Researcher: The site on this target, a gammaproteobacterial 3-hydroxyisobutyryl-CoA hydrolase, mixes greasy side chains with polar loops and exposed backbone. How does a 69-residue minibinder cover the first without stranding the hydrogen-bonding groups of the rest?

The target sequence is: MSSVLFNEHPTHDGHFIAEIKLNAERSLNALTLEMCEAMLPRLHAWATDERVVAVLLDSEGEKAFCAGGDVVNLYKAITGDGDPSFPERFFETEYRLDFLLHTYPKPVICWGNGIVMGGGMGLLSASSHRVVTETSRLAMPEVTIGLYPDVGGQLVFEPLNQWHRALFGDDRQPDQRT

The starting binder is: MKLTRREKEAQAVAFALKNSGAKTILVEPARDPDQPDEEIVEANGVKMLIKRIATDPETGTDTYRVTQL

The predicted pose of the binder on its target:
């Protein structure tokens, strides 16, 4: 079973919307090196495909767009419990993916429903059209690493969090089970 | 026939709204100085009201509310 799915959806005017769907719902769609490596060649192909007008980046399930990533494997590599070459490989590949999304010649719509954190925040912030829904819960990664990370990520999403509360209400809740 | 960037954006947002069943979303798009404060757009069989509800004074980033009609 593939951890990321690729679809092309016809539009009414004869073009296509290209979809990248994260498909690891059990891990809350945590972004893995394997996902990044699968996405890059498809994004390169779609960039020059005249039938494709835009890319939609979404996820399977309603709980999380992407609630983390290889942060666990990065932590294991740092503590000696994992592959010591993994951090460089993952960071370089994720950087290339985020850079490709940021510079993409077509609109990239990131559907940030549910939980978005870690690698998910990377994908969302790199996309040209960042979407939130009433289920969205965006989190900064500062707590995970103990250092103050890229402040730019916080500045980009603070307005969306404020308007999310205004439009959908403040729902910090434990009663959100899904 | 070539679509403008805004027409491409509308196609994708319309598809995503219909596919998800969401009625209202917030979108922080790539900056487009020619985009009106409010407009009704129909794309891919979906009619949408798109309204600018905020602009970040430091970055100039806009936030739009998109409502499926």
């Amino acid at each position: 079973m593939s951890s990321v799915l690729f679809n092309e959806h016809p539009t009414h005017d004869g073009h296509f919307i290209a979809e990248i769907k994260l498909n690891a719902e059990r891990s809350l769609n945590a972004l893995t090196l394997e996902m990044c490596e699968a996405m890059l060649p498809r994004l390169h192909a779609w960039a020059t495909d005249e039938r494709v007008v835009a890319v939609l980046l979404d996820s399977e399930g309603e709980k999380a767009f992407c609630a983390g990533g290889d942060v666990v494997n990065l932590y294991k590599a740092i503590t000696g419990d994992g592959d010591p070459s993994f951090p460089e490989r993952f960071f370089e590949t994720e950087y290339r993916l985020d850079f490709l999304l940021h510079t993409y010649p077509k609109p990239v719509i990131c559907w940030g429903n549910g939980i978005v954190m870690g690698g998910g925040m990377g994908l969302l912030s790199a996309s040209s059209h960042r979407v939130v829904t009433e289920t969205s819960r965006l989190a900064m990664p500062e707590v995970t690493i103990g250092l103050y990370p890229d402040v730019g990520g916080q500045l980009v999403f603070e307005p969306l969090n404020q308007w999310h509360r205004a439009l959908f209400g403040d729902d910090r809740q434990p009663d959100q089970r899904t | 026939m070539k679509l403008t960037r805004r027409e491409k954006e509308a196609q994708a947002v319309a598809f995503a709204l219909k596919n998800s069943g969401a009625k209202t979303i917030l979108v922080e798009p790539a900056r487009d100085p020619d985009q009106p404060d409010e407009e009704i757009v129909e794309a891919n069989g979906v009619k949408m009201l798109i309204k600018r509800i905020a602009t970040d004074p430091e970055t100039g980033t806009d936030t739009y509310r998109v409502t499926q009609l």

Modeller: It lays its first helix across the target's Leu56, Ile109 and Trp111, and pairs its first strand with the target's backbone at Arg130 and Val132. All the structures and binding outcomes here are computed, and none is measured.

Researcher: What happens with glutamate in place of Gln11, in that helix?

Modeller: Predicted binding is about the same. Glutamine rests against the target's Thr11, whereas glutamate only grazes Thr11 and Ile17, and the binder's Asn44 loses a backbone hydrogen bond. These contacts seem to count for little. The starting sequence remains the working design.

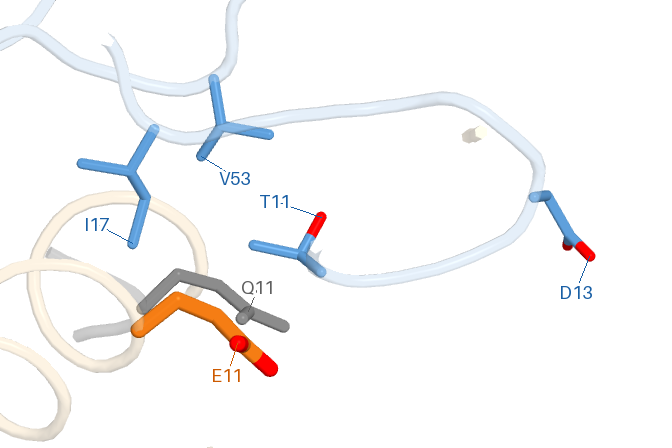
Glutamate in place of Gln11 near the target's Thr11 and Ile17, with the old side chain gray, the new one orange and target residues blue. Throughout, dashed lines are the polar contacts of just the one model drawn; the text goes by what most predictions agree on, which may be fewer bonds.

Researcher: And lysine in place of Ala12, next door?

Modeller: That mutant is predicted to bind far more weakly. Alanine sits against the target's Ile109, and with lysine no reliable pose emerges. A long, charged chain probably cannot fit this tight, nonpolar spot, so alanine stays.

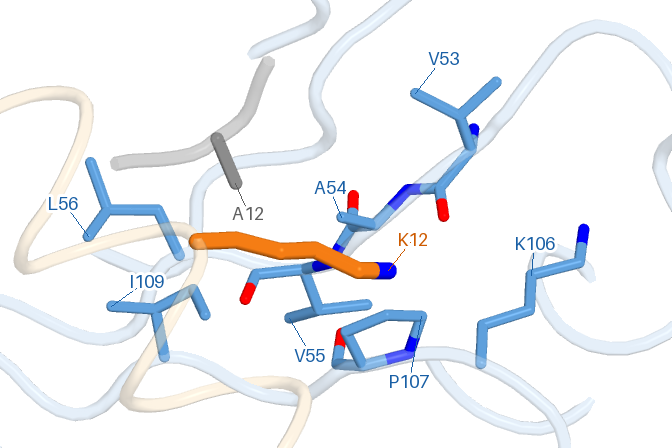
Lysine in place of Ala12, overlaid on the earlier pose near the target's Leu56, Pro107 and Ile109.

Researcher: What about two loop replacements, tyrosine in place of Ala22 and glutamate in place of Thr59?

Modeller: The pair comes out ahead in the prediction and becomes the working design. Alanine reaches only the target's Trp111. Tyrosine keeps that contact, extends over Thr133, Glu134 and Thr135, and hydrogen-bonds to both threonines. A ring with a polar tip suits this mixed surface. Position 59 makes no lasting contact either way, so tyrosine is the likelier contributor, though this mutant cannot separate them.

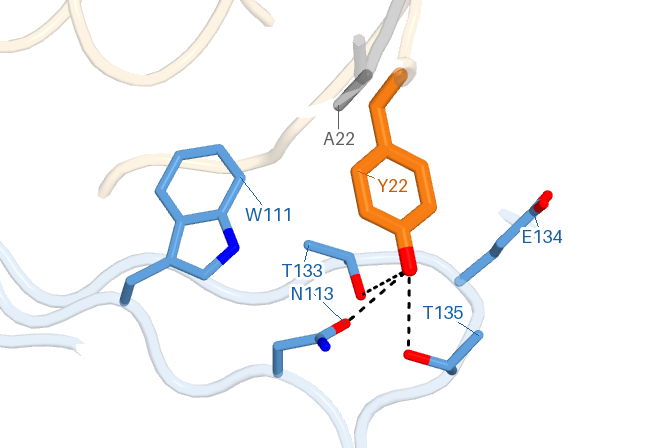
Tyrosine in place of Ala22 beside the target's Trp111, Thr133, Glu134 and Thr135.

Researcher: Suppose we put tryptophan in place of Ala16 in the helix, and tyrosine in place of Thr63 in the fourth strand.

Modeller: The predicted effect is strongly negative, and neither is kept. Tryptophan meets the same target residues as alanine, Leu56 and Trp111. Position 63 loses its contact with the target's Trp163, and the binder's Tyr22 loses its hydrogen bond to Thr133. Extra bulk may wedge the helix outward, but either replacement could be responsible.

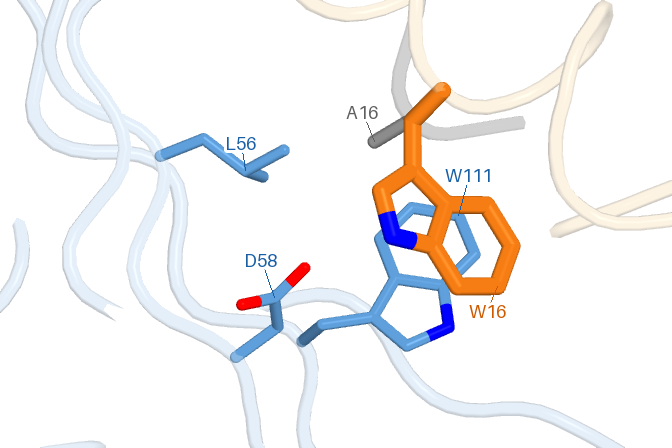
Tryptophan in place of Ala16 near the target's Leu56, Asp58 and Trp111.

Researcher: How about just valine in place of Ala16?

Modeller: It is expected to be a much weaker binder. Alanine's fit against the target's Leu56 and Trp111 gives way to an uncertain pose. Valine is larger and less comfortable in a helix, and with the tryptophan result this suggests there is little spare room. Ala16 remains.

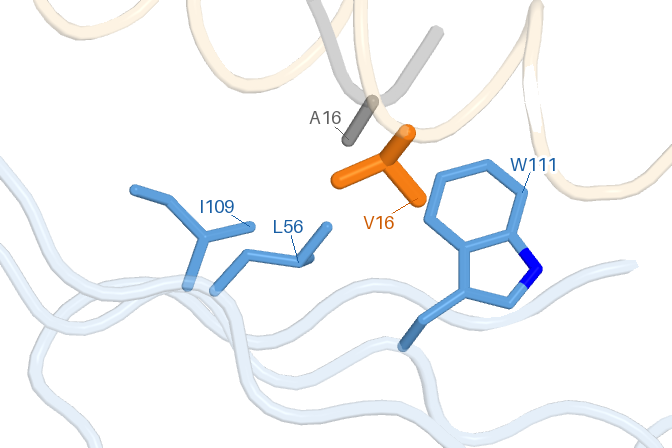
Valine in place of Ala16 near the target's Leu56, Ile109 and Trp111.

Researcher: What does leucine in place of Tyr22 do, together with leucine in place of Asp56 in the third strand?

Modeller: That combination comes out behind in the prediction and is dropped. At position 22, leucine touches only the target's Thr133, without tyrosine's hydrogen bonds. Position 56 goes from brushing the target's Pro159 to lying against Trp163, while the binder's Leu26 and Val27 shed contacts. The new packing apparently does not cover the losses.

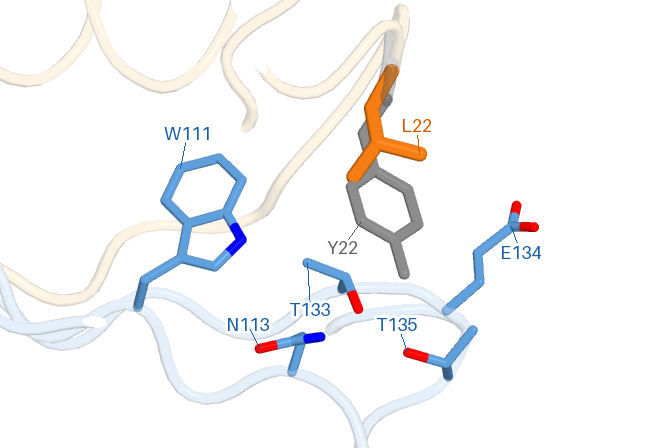
Leucine in place of Tyr22 near the target's Trp111, Thr133 and Thr135.

Researcher: And leucine in place of Tyr22 by itself?

Modeller: Alone, it is predicted to bind much more weakly, with no dependable pose, so tyrosine stays. Leucine lacks the ring and hydroxyl that span the target's Trp111 and threonine loop. The comparison also suggests that leucine at binder position 56 cushions the loss in the double mutant.

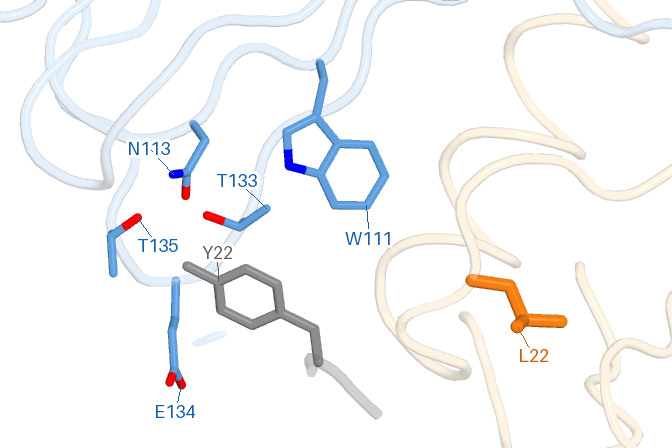
Leucine in place of Tyr22, overlaid on the earlier pose near the target's Trp111, Thr133 and Thr135.

Researcher: Take serine in place of Ala12, with aspartate in place of Glu28 in the first strand.

Modeller: This falls far behind in the prediction, and no trustworthy pose forms. Serine would bring a hydroxyl against the target's greasy Ile109, while the shorter aspartate might strain glutamate's salt bridge to the target's Arg130. The two effects cannot be separated, and neither replacement carries forward.

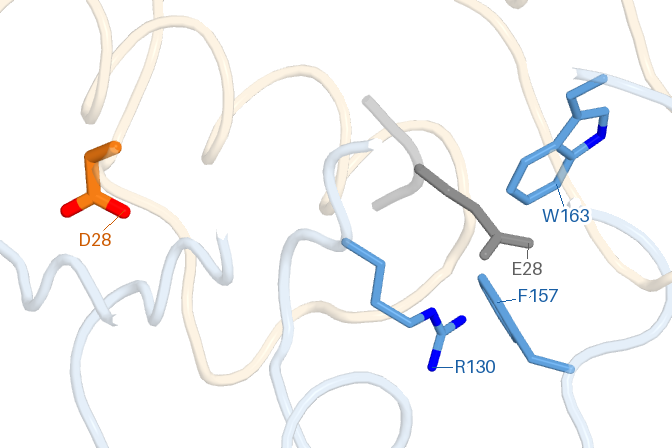
Aspartate in place of Glu28, overlaid on the earlier pose near the target's Arg130, Phe157 and Trp163.

Researcher: What about arginine in place of Lys8, early in the helix?

Modeller: The predicted effect is roughly neutral. Both side chains lie along the target's Val53 and Pro107, presumably using their hydrocarbon stems. Arginine also brings its charge near the target's positive Lys106, with no evident net cost. The working design keeps lysine.

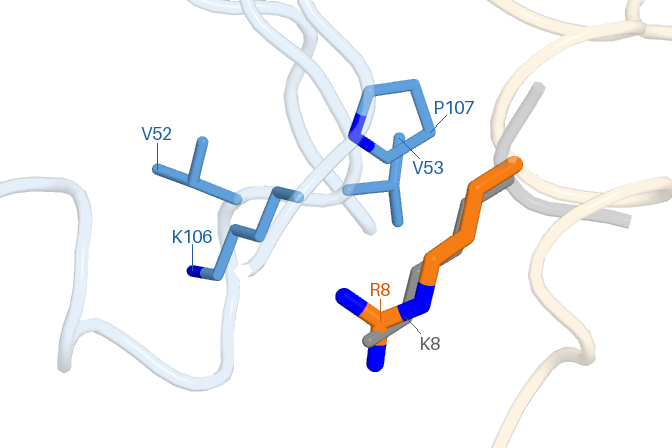
Arginine in place of Lys8 beside the target's Val53, Lys106 and Pro107.

Researcher: How does methionine in place of Tyr22 fare with serine in place of Leu26, in the first strand?

Modeller: Expect a much weaker binder, which is set aside. The pose changes and neither new residue holds a contact. Besides tyrosine's interactions, the binder loses Leu26's backbone pairing with the target's Val132 and its packing on Val132, Trp163 and Leu167. Serine seems too small and polar for that patch, though both replacements may contribute.

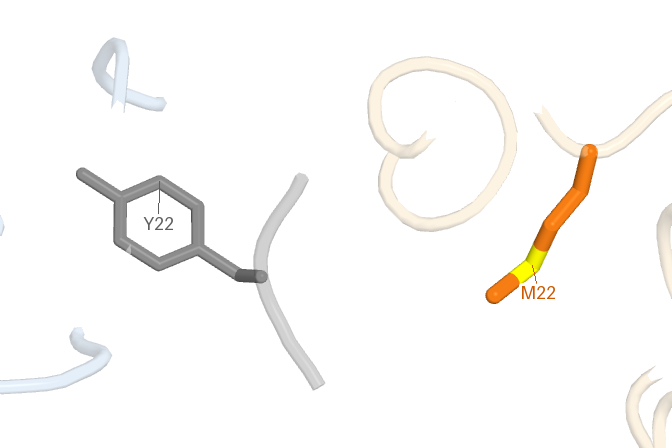
Methionine in place of Tyr22, with the earlier binder overlaid on the mutant's pose and no target residue close enough to draw.

Researcher: And tyrosine in place of Gln11?

Modeller: It is predicted to bind more weakly, so glutamine stays. In the working design, glutamine touches the target's Thr11 and hydrogen-bonds to Asp13. Tyrosine instead meets Ile109 and His129, hydrogen-bonding to the latter, as the pose shifts. Some contacts form elsewhere, but the binder's Leu3, Arg5 and Lys8 lose others. Accommodating the ring seems to displace the helix.

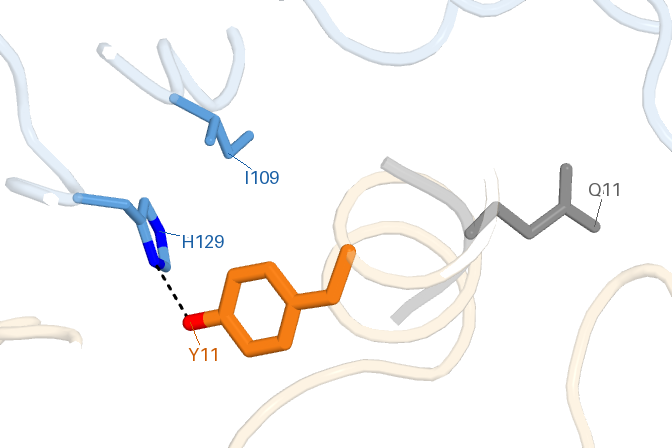
Tyrosine in place of Gln11 near the target's Ile109 and His129, with the earlier binder overlaid on the mutant's pose.

Researcher: What of tyrosine in place of Glu28, plus glutamine in place of Asn44 in a loop?

Modeller: They come out about level in the prediction and are not adopted. Tyrosine gives up the salt bridge to the target's Arg130 but retains the backbone pairing and adds packing on Val132 and Leu160. Glutamine reproduces asparagine's contacts with the target's Thr11 and His12. The binder's Leu26 and Val27 lose some packing. The salt bridge thus looks replaceable, at least in this combination.

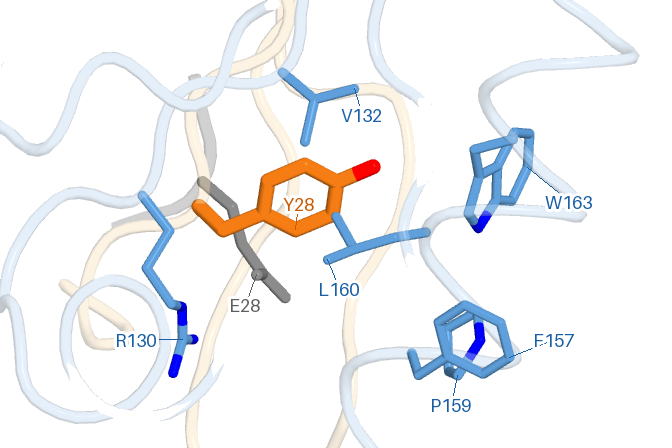
Tyrosine in place of Glu28 beside the target's Arg130, Val132 and Leu160.

Researcher: Suppose glutamate in place of Gln11 is combined with methionine in place of Tyr22.

Modeller: Predicted binding hardly changes, and the working design stands. Glutamate loses the hydrogen bond to the target's Asp13 and only skims nearby residues, methionine retains just Thr133, and the pose shifts. The contacts do not explain why this is tolerated. It does caution against calling tyrosine indispensable.

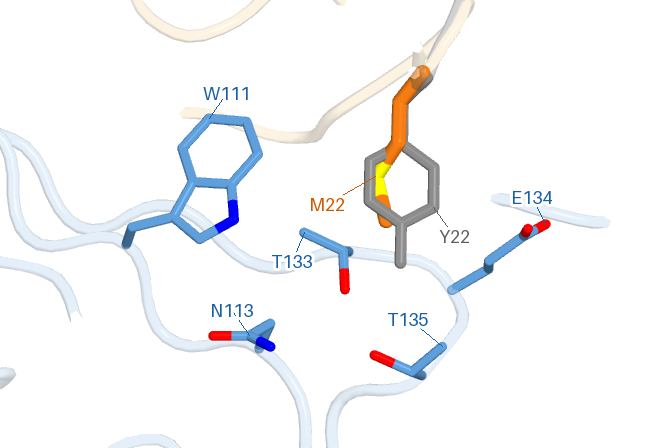
Methionine in place of Tyr22 near the target's Trp111, Thr133 and Thr135.

Researcher: What happens with threonine in place of Pro29, in the first strand?

Modeller: This mutant is predicted to bind more tightly and becomes the working design. Threonine preserves proline's contact with the target's His129 and adds a hydrogen bond to the backbone of Ser128. Proline has no hydrogen to donate, whereas threonine does and also suits a strand. That plausibly outweighs the contact lost between the binder's Val27 and the target's Val131.

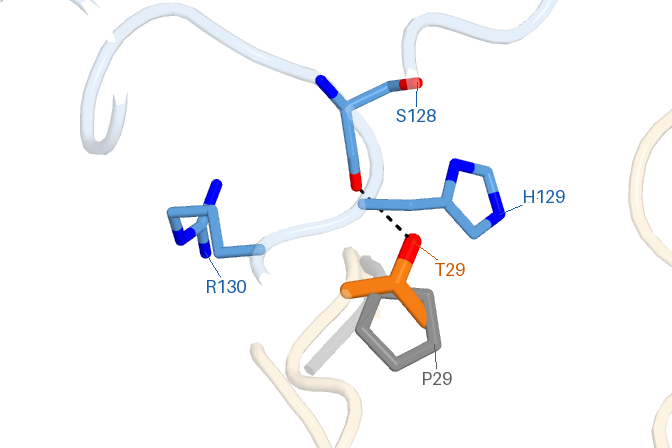
Threonine in place of Pro29 beside the target's Ser128, His129 and Arg130.

Researcher: And proline in place of Leu26?

Modeller: The predicted effect is heavily negative, so leucine stays. The binder adopts another pose, with proline against the target's His12, away from Val132, Trp163 and Leu167. Proline lacks both a backbone NH for strand pairing and leucine's reach. Like the serine mutant, it suggests that this position anchors the strand.

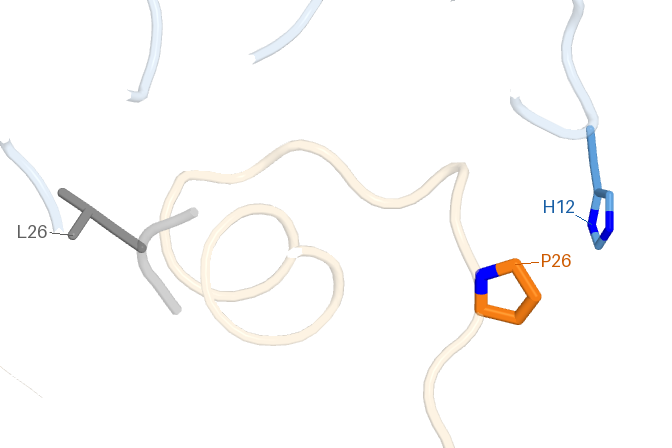
Proline in place of Leu26 near the target's His12, with the earlier binder overlaid on the mutant's pose.

Researcher: Consider leucine in place of Ala54 and isoleucine in place of Arg65, in the third and fourth strands.

Modeller: The pair is expected to bind about as well as the working design, and is not retained. Leucine contacts the target's Trp163, as alanine does, and isoleucine settles against Leu167, which arginine only brushes. The binder's Gly45 and Thr63 gain contacts too. More hydrophobic bulk here seems tolerated without being rewarded.

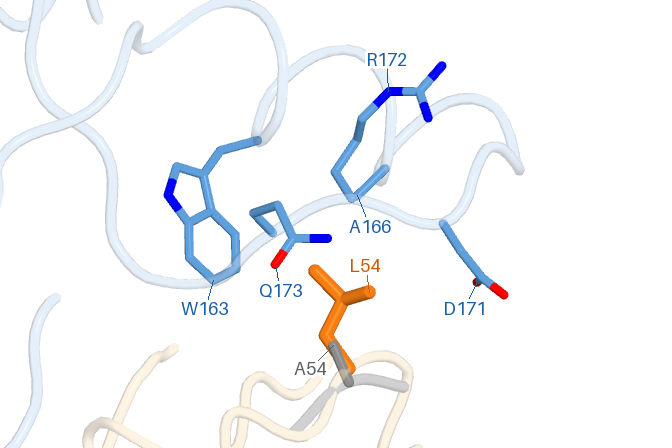
Leucine in place of Ala54 near the target's Trp163, Ala166 and Arg172.

Researcher: How about leucine in place of Ala12, with alanine in place of Ser20, both in the helix?

Modeller: Binding is predicted to be far weaker, and both are discarded. Leucine reaches beyond the target's Ile109 to neighbours including Ile17, Leu56 and Pro107, while position 20 still touches Trp111. However, the binder's Val13 and Ala16 lose packing, and Tyr22 loses its hydrogen bond to Thr133. Leucine may prop the helix off the surface, although its effect is not isolated.

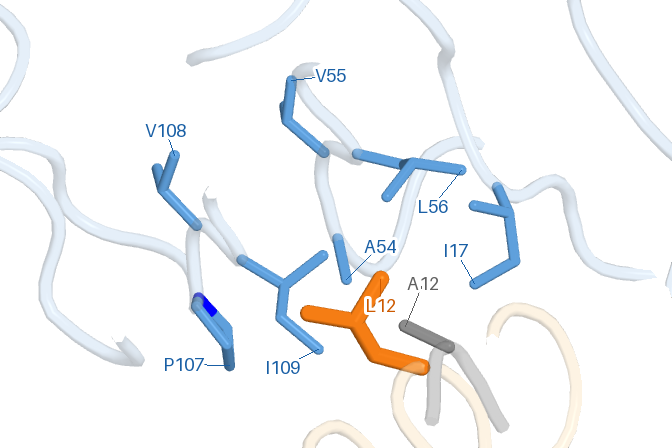
Leucine in place of Ala12 among the target's Ile17, Leu56, Pro107 and Ile109.

Researcher: What about aspartate in place of Ile25, in the first strand?

Modeller: It comes out far behind in the prediction and is not kept. Isoleucine nestles against the target's Trp111 and Val131, whereas aspartate finds no stable partner and the binder sits differently. Burying a carboxylate on that nonpolar surface is probably too costly.

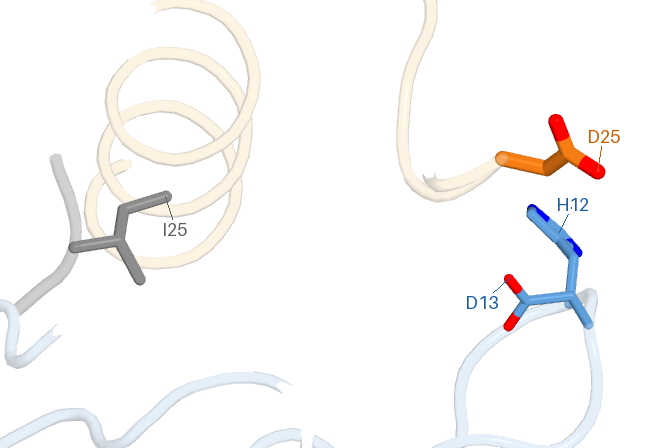
Aspartate in place of Ile25 near the target's His12 and Asp13, with the earlier binder overlaid on the mutant's pose.

Researcher: Which design is best overall?

Modeller: The one carrying Tyr22, Thr29 and Glu59. It is predicted to bind much more tightly than the start, with a confidently modelled interface.

Its sequence is: MKLTRREKEAQAVAFALKNSGYKTILVETARDPDQPDEEIVEANGVKMLIKRIATDPEEGTDTYRVTQL

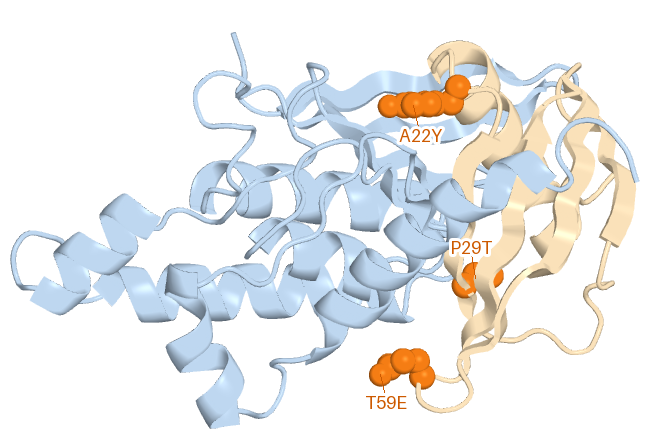
The final complex, with the target pale blue, the binder pale orange and side chains that differ from the start as orange spheres.

Researcher: So what does this target want from a binder?

Modeller: The predictions favor a close-lying helix, with alanine at binder positions 12 and 16 facing the target's Ile109, Leu56 and Trp111. Beside it they favor a strand paired with the target's Arg130 and Val132, carrying hydrophobic Ile25 against Trp111 and Val131, and Leu26 against Trp163 and Leu167.

At the margins they favor side chains that both pack and hydrogen-bond: threonine at binder position 29 for the target's Ser128 and His129, and tyrosine at 22 for the threonine loop, although methionine passes in one combination. Binder positions 8, 28, 44, 54 and 65 tolerate some change without gain.

They argue against enlarging the two alanines, a bulky ring at position 11, leucine at 22, charge at 25, and proline or probably a small polar residue at 26. Extra contacts appear useful only when the helix and strand stay seated.